Side-chain swaps in an antibody Fv modelled against a DUF6471 domain-containing protein

The target was a DUF6471 domain-containing protein from Pseudomonadota.

Target sequence: MVDWYQVAGNVLRAELARQGISYRQLATLLAGIGVSETQRSIANKMSRGSFSFAFFLQCMRALGRMDFRVDLTDIS

Starting Fv, heavy chain (HC) and light chain (LC), each numbered sequentially: VH: EVQLVESGGDLVKPGGSLKLSCAASGFTFSSYLMSWVRQTPDKRLEWVATITQDGDDTYYPDSVKGRFTISRDNAKNTLYLQMSSLKSEDSAMYYCARISYSLGRAFGYWGQGTLVTVSA VL: DIVMTQSPSSLTVTAGEKVTMSCTSSQSDERNRYRNNFLTWYQQKPGQPPKVLIYWVSKRASGVPDRFTGSGSGTDFTLTISSVQAEDLAVYYCQNGNLLNPTFGGGTKLELK

Backbone model:
């Protein structure tokens, strides 16, 4: 059975890894767009995978993504 | 109105130390990332330090890392730059700048600067 | 560090002319190219600190006249002034928007005849 919370966390973790951004750095980038988050809160959200879609969008904006696409065909 | 007023610029000898201050007013200082940016005599702009709202994280380019320390006192609405092991290439106008999230994380507000001259 | 290369280093033009200046980012790695989307243009008039002119590549800051246009994508960016006015005498800087290590171009000095 697919753990969709783990899939969500993995999608965001993969983007951070692709850009070489740590959770501490993500907190700083989010602060740069007016979003208050801590390294610890980010880590908890990523571990649970139950973060809001709004949080995901904030992360994409902070990372400079003008658009984003998720490929769901290979979810196991 | 946002105001940033730098002070502490001086003439110093190579290897010397200097501490710059920036008095902030007109905004909630503790809510913003703050930076120092310098302009060298040839008009080149160079970022030198950034500090997070609570002071927990600091960032520096390699050119000043280990020599400069950015800090803040949120109770006094003041940003600091402690400079040590100064070199002639550190001579510049030093600006205090606020990161403005409504302007794409740009340096949205700048002070008038304080002049640092490093000369034998 | 990302090198921002501006061209030309200076321009002398007549009021009313169209001016175009370029900014190129050394950040070509696809993994980090999204950071170029925070590309910022500053205007610095004599005796003043820099002022944000354009952010997010193409968004004009408040109070900036619509004769100023930012454009570009990937690694290549352009600032255009459609009809130069006397008050546009300044040095123009581009900046990568990498909050963790921002870097500036060398500037383009605009002068009027």
């Amino acid at each position: 059975m697919v753990d969709w919370y783990q899939v969500a966390g993995n999608v965001l973790r993969a983007e951070l890894a692709r850009q070489g951004i740590s959770y501490r750095q993500l907190a700083t980038l989010l602060a740069g767009i007016g979003v208050s988050e801590t390294q610890r809160s980010i880590a908890n959200k990523m571990s649970r995978g139950s973060f809001s879609f709004a949080f995901f969008l904030q992360c994409m904006r902070a990372l400079g993504r003008m658009d984003f696409r998720v490929d769901l065909t290979d979810i196991s | 109105e946002v105001q940033l007023v730098e002070s502490g610029g001086d003439l110093v000898k190579p290897g010397g130390s200097l501490k710059l201050s920036c008095a902030a007013s007109g905004f909630t200082f503790s809510s913003y990332l703050m930076s120092w940016v310098r302009q060298t005599p040839d008009k080149r702009l160079e970022w030198v330090a950034t500090i997070t709202q609570d002071g927990d994280d600091t960032y520096y380019p390699d050119s000043v890392k280990g020599r400069f320390t950015i800090s803040r006192d949120n109770a006094k609405n003041t940003l600091y730059l402690q400079m040590s092991s100064l070199k002639s290439e550190d001579s510049a106008m030093y600006y205090c700048a606020r990161i403005s999230y409504s302007l794409g994380r740009a340096f949205g507000y700048w002070g008038q600067g304080t002049l640092v001259t490093v000369s034998a | 560090d990302i090198v921002m290369t501006q061209s030309p280093s200076s321009l002398t033009v007549t009021a009313g002319e169209k001016v175009t200046m370029s900014c190129t980012s050394s950040q070509s790695d696809e993994r980090n190219r999204y950071r170029n989307n925070f590309l910022t243009w500053y205007q610095q008039k004599p005796g003043q600190p820099p002022k944000v002119l354009i952010y997010w590549v193409s968004k004009r800051a408040s109070g900036v006249p619509d004769r100023f246009t930012g454009s570009g994508s990937g690694t290549d960016f352009t600032l255009t002034i459609s009809s130069v006015q006397a008050e546009d005498l300044a040095v123009y800087y581009c900046q990568n928007g990498n909050l963790l290590n921002p870097t500036f171009g060398g500037g383009t000095k605009l002068e009027l005849k």

All structures and binding outcomes here came from computational prediction, not measurement.

The first round tested LC L99I, at a CDR-L3 leucine that lay against target T28 and L29. The swap was predicted to be affinity-neutral, and the starting design remained the parent. Isoleucine kept the same contacts, suggesting that this helical surface accepted either branched aliphatic shape.

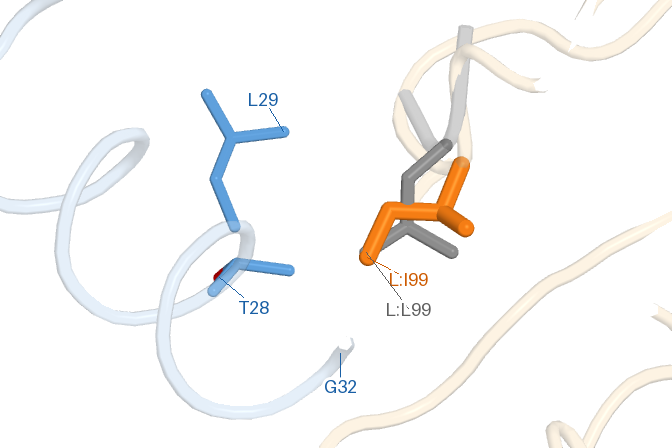
LC L99I near target T28, L29 and G32, with the old side chain gray, the new one orange and target residues blue. Throughout, dashed lines are the polar contacts of just the one model drawn; a bond that most other predictions lack is treated as absent in the text.

Round 2 introduced LC F38G, removing a CDR-L1 ring that rested on target A62 and G64. Binding was expected to stay about the same. Glycine made no lasting contact, but HC R105 gained a hydrogen bond to the target L29 backbone, which may have offset the loss.

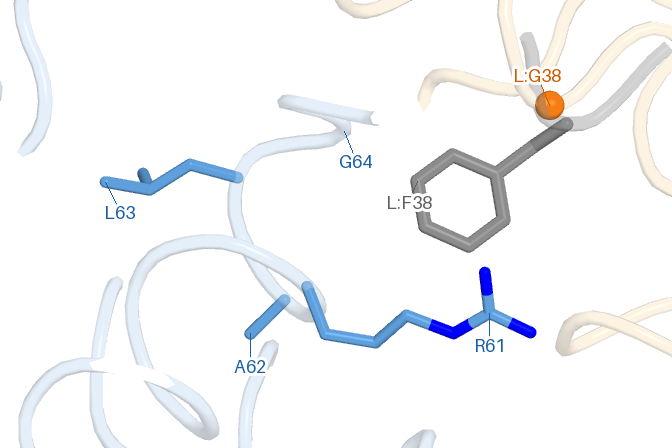
LC F38G near target R61, A62, L63 and G64.

In round 3, HC Y59S replaced a CDR-H2 tyrosine that both packed against and hydrogen-bonded to target T28. Predicted association was strongly disfavored relative to the parent. No reliable binding geometry emerged. Serine retains a hydroxyl but probably lacked the reach and packing surface of the ring.

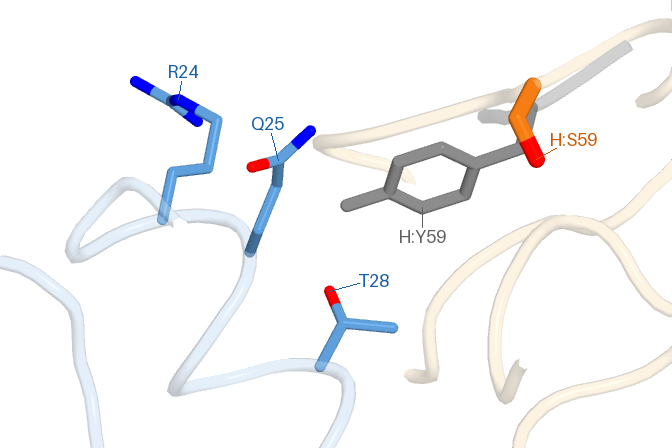
HC Y59S, overlaid on the parent's pose, near target R24, Q25 and T28.

Round 4 tested LC N32H, where the CDR-L1 asparagine only grazed target Q19. The swap was affinity-neutral in the model. Histidine packed against Q19 and hydrogen-bonded to its backbone, but these contacts apparently added little.

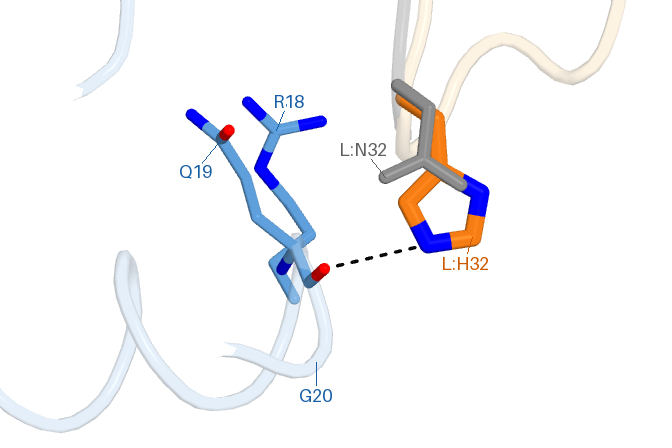
LC N32H near target R18, Q19 and G20.

Round 5 introduced HC Y101H at a CDR-H3 tyrosine lying on target I33 and G34. Binding was predicted to improve, and this variant became the parent. Histidine kept both contacts, while LC F38 gained one with target M66. The smaller ring may have fitted the helix end better, although the contacts did not establish why.

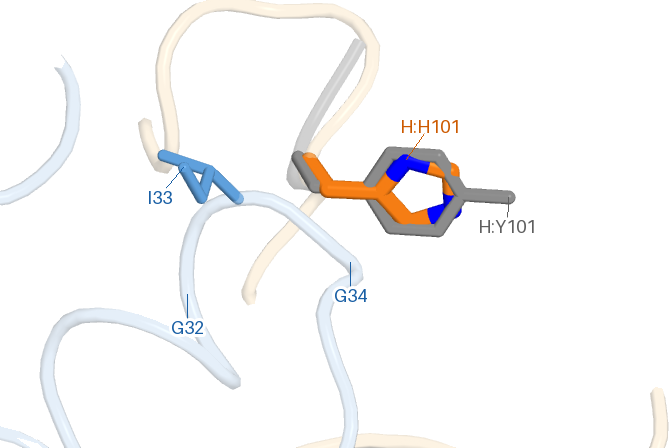
HC Y101H near target G32, I33 and G34.

Round 6 retested LC L99I on the new parent, whose leucine still touched target T28 and L29. Computed association was on par with the parent, which was retained. Isoleucine again preserved the packing, consistent with interchangeable side chains.

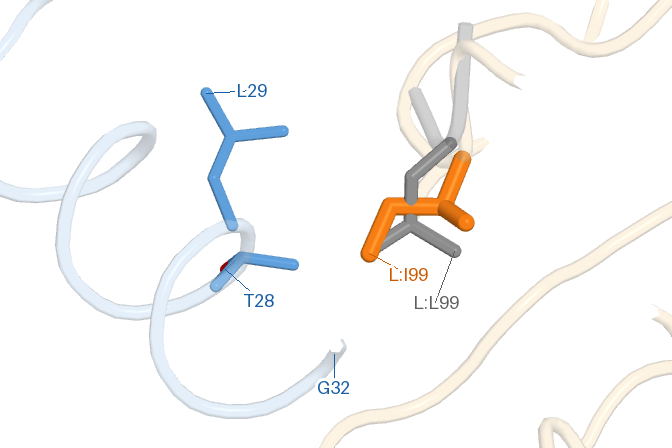
LC L99I near target T28, L29 and G32.

Round 7 combined HC L33E, at a CDR-H1 contact with target A31, and LC W56Q, at a CDR-L2 contact with target R61. The pair was predicted to reduce affinity sharply. The complex could not be modelled with confidence. Both swaps exchanged nonpolar packing surface for polar groups, and either could have been responsible.

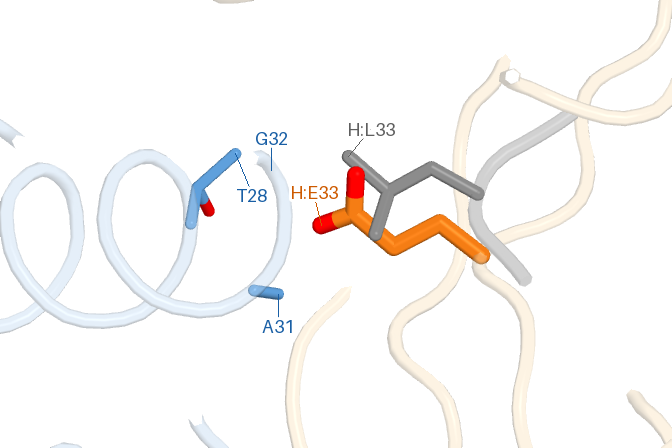
HC L33E near target T28, A31 and G32.

Round 8 tested HC L33F alone, at the same leucine facing target A31. Binding was expected to weaken greatly. Phenylalanine touched target T28 and A31, and LC W56 gained target G64 and M66. However, packing was lost between HC D57 and target R24, LC F38 and target M66, and LC L100 and target L29. The ring probably fitted the leucine's space poorly and shifted the interface.

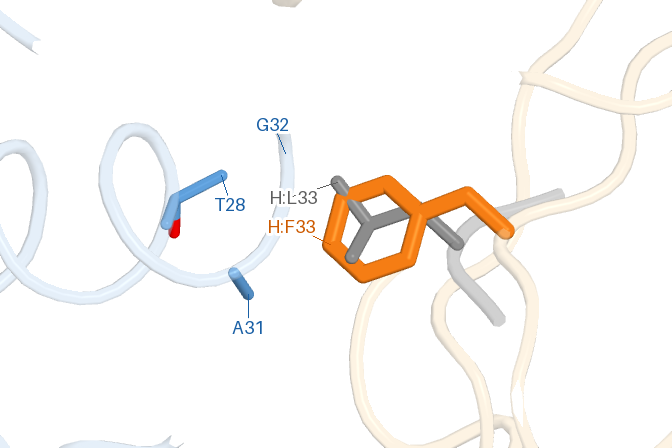
HC L33F near target T28, A31 and G32.

In round 9, LC N37W replaced a CDR-L1 asparagine that hydrogen-bonded to the target G64 backbone and touched M66. Modelled association matched the parent's, and the swap was not kept. Tryptophan retained only the M66 contact. New contacts from HC R105 to target L29 and I33, and from LC R31 to target Q19, may have compensated.

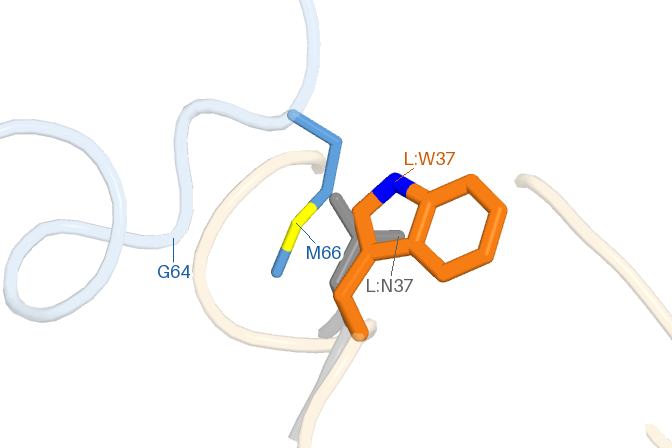
LC N37W near target G64 and M66.

Round 10 paired HC L33N, opposite target A31, with HC D57E, at a CDR-H2 aspartate that formed a salt bridge with target R24. The prediction was a large reduction in affinity. No dependable pose was found. The swaps could not be separated, but every replacement of HC L33 had now accompanied a steep decline, suggesting a need for both leucine's shape and its nonpolar character.

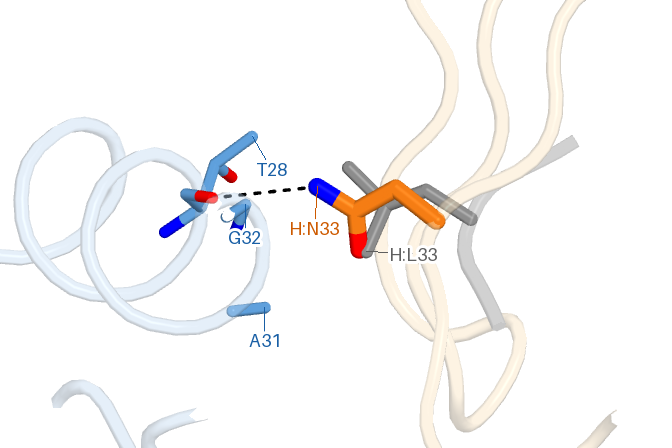
HC L33N near target T28, A31 and G32.

Round 11 combined HC R105G with LC L99I. The CDR-H3 arginine had touched target G32 and hydrogen-bonded to the A62 backbone, and the leucine had contacted target T28 and L29. Binding was predicted to improve, and both swaps entered the parent. Glycine only brushed G32, while isoleucine kept the leucine's contacts. LC F38 moved from target M66 to L63, LC W56 gained M66, and LC Y34 left target G64. Since LC L99I alone had been neutral on the same parent, the gain pointed to HC R105G, perhaps through removal of bulk or of positive charge near target R61.

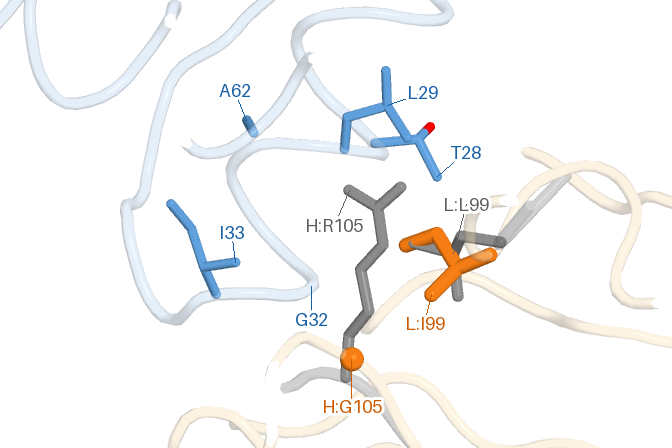
LC L99I and HC R105G near target T28, L29, G32, I33 and A62.

Round 12 paired HC D57S, at the salt bridge to target R24, with LC Y34F, at a CDR-L1 ring lying on target R65. Predicted association was comparable to that of the parent, which stayed unchanged. Serine hydrogen-bonded to R24, and phenylalanine covered target Q19, G64 and R65, while LC R35 lost its hydrogen bond to the Q19 backbone. Neither the salt bridge nor the tyrosine hydroxyl appeared essential in this combination.

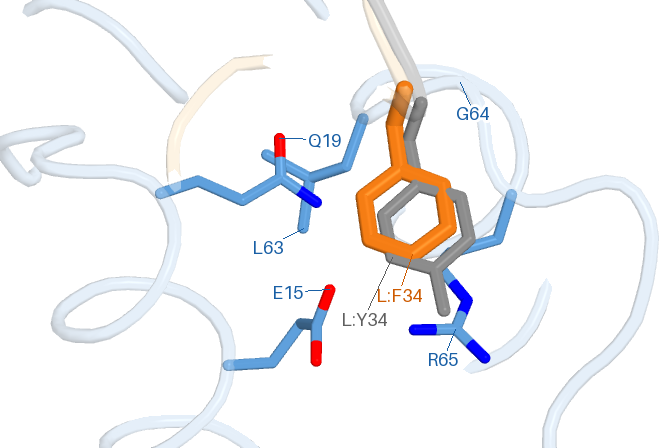
LC Y34F near target E15, Q19, L63, G64 and R65.

Round 13 introduced HC G104L at a CDR-H3 glycine with no persistent target contact. The swap was computed to enhance affinity and was carried forward. Leucine packed against target I33 and R61, while LC W56 lost R61. HC T52, HC I99 and LC Y34 gained contacts with target T28, G32 and G64, respectively. The leucine likely filled a vacant space between I33 and the aliphatic stem of R61.

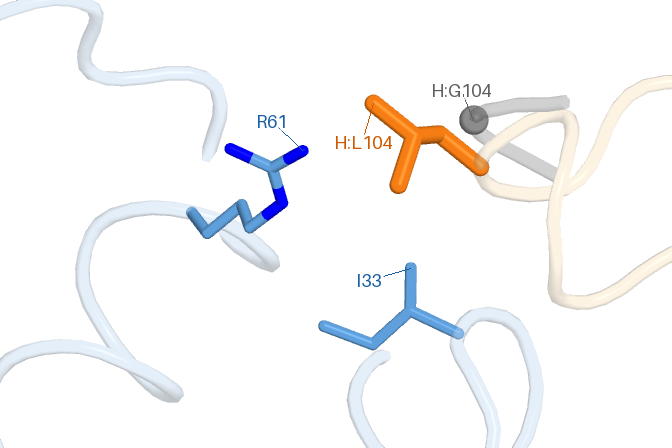
HC G104L near target I33 and R61.

Round 14 tested LC R31Y, where the CDR-L1 arginine only skimmed target R18, Q19 and G20. Little change in binding was expected, and the parent was retained. Tyrosine packed against R18, but this apparently peripheral contact brought no clear benefit.

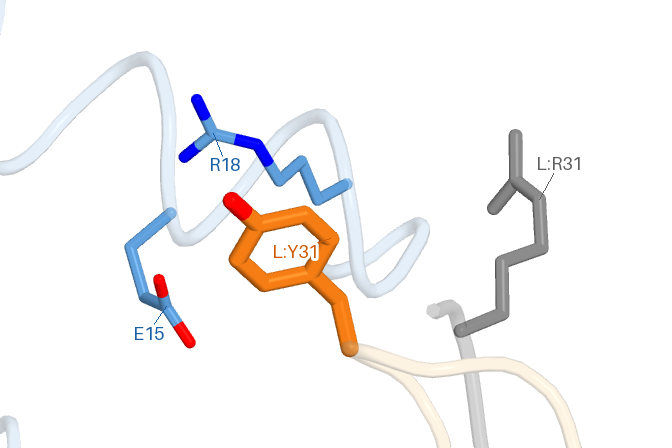
LC R31Y, with the parent overlaid on the new pose, near target E15 and R18.

In round 15, LC Y34R replaced the ring covering target Q19, G64 and R65. Modelled association was far less favorable than the parent's. Arginine held no stable contact, LC N37 lost its hydrogen bond to target G64, and LC V57 left target M66. Given the tolerance of phenylalanine in round 12, the site probably needed an aromatic face, and repulsion from R65 may have contributed.

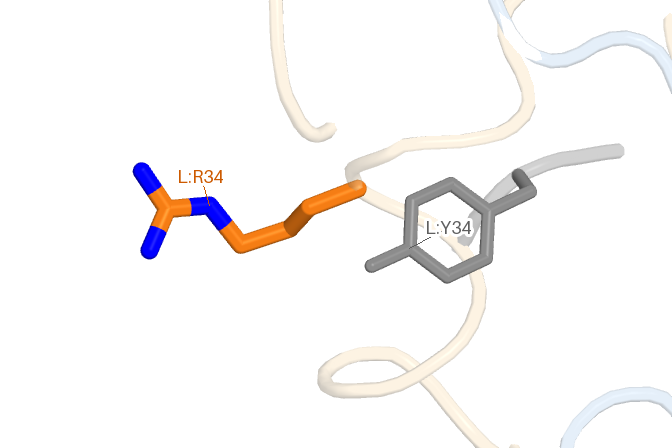
LC Y34R, with the parent overlaid on the new pose and no target residue near enough to show.

The best design was the round 13 variant, carrying HC Y101H, HC G104L, HC R105G and LC L99I. It had a confidently modelled interface and was predicted to bind far better than the starting Fv.

Final sequence: VH: EVQLVESGGDLVKPGGSLKLSCAASGFTFSSYLMSWVRQTPDKRLEWVATITQDGDDTYYPDSVKGRFTISRDNAKNTLYLQMSSLKSEDSAMYYCARISHSLLGAFGYWGQGTLVTVSA VL: DIVMTQSPSSLTVTAGEKVTMSCTSSQSDERNRYRNNFLTWYQQKPGQPPKVLIYWVSKRASGVPDRFTGSGSGTDFTLTISSVQAEDLAVYYCQNGNILNPTFGGGTKLELK

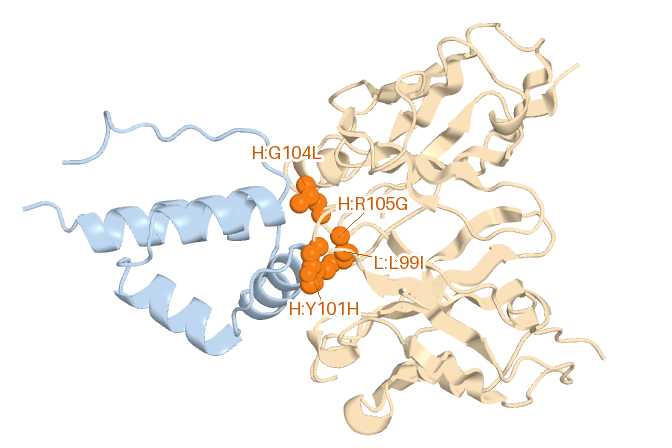
The final complex, with the target pale blue, the binder pale orange and side chains that differ from the start as orange spheres.

Overall, the predictions favored close, largely nonpolar packing along the target helix from T28 to I33, with tyrosine at HC 59 against T28, leucine at HC 33 against A31, and leucine or isoleucine at LC 99 against T28 and L29. In CDR-H3 they favored histidine at HC 101, leucine at HC 104 between target I33 and R61, and glycine over arginine at HC 105. They also favored an aromatic ring at LC 34 over target Q19, G64 and R65, and a polar partner for target R24 at HC 57. Single swaps at LC 31, 32, 37 and 38 made little difference. The models argued against shortening HC Y59, placing arginine at LC 34, or enlarging HC L33, and, less certainly, against making HC L33 polar.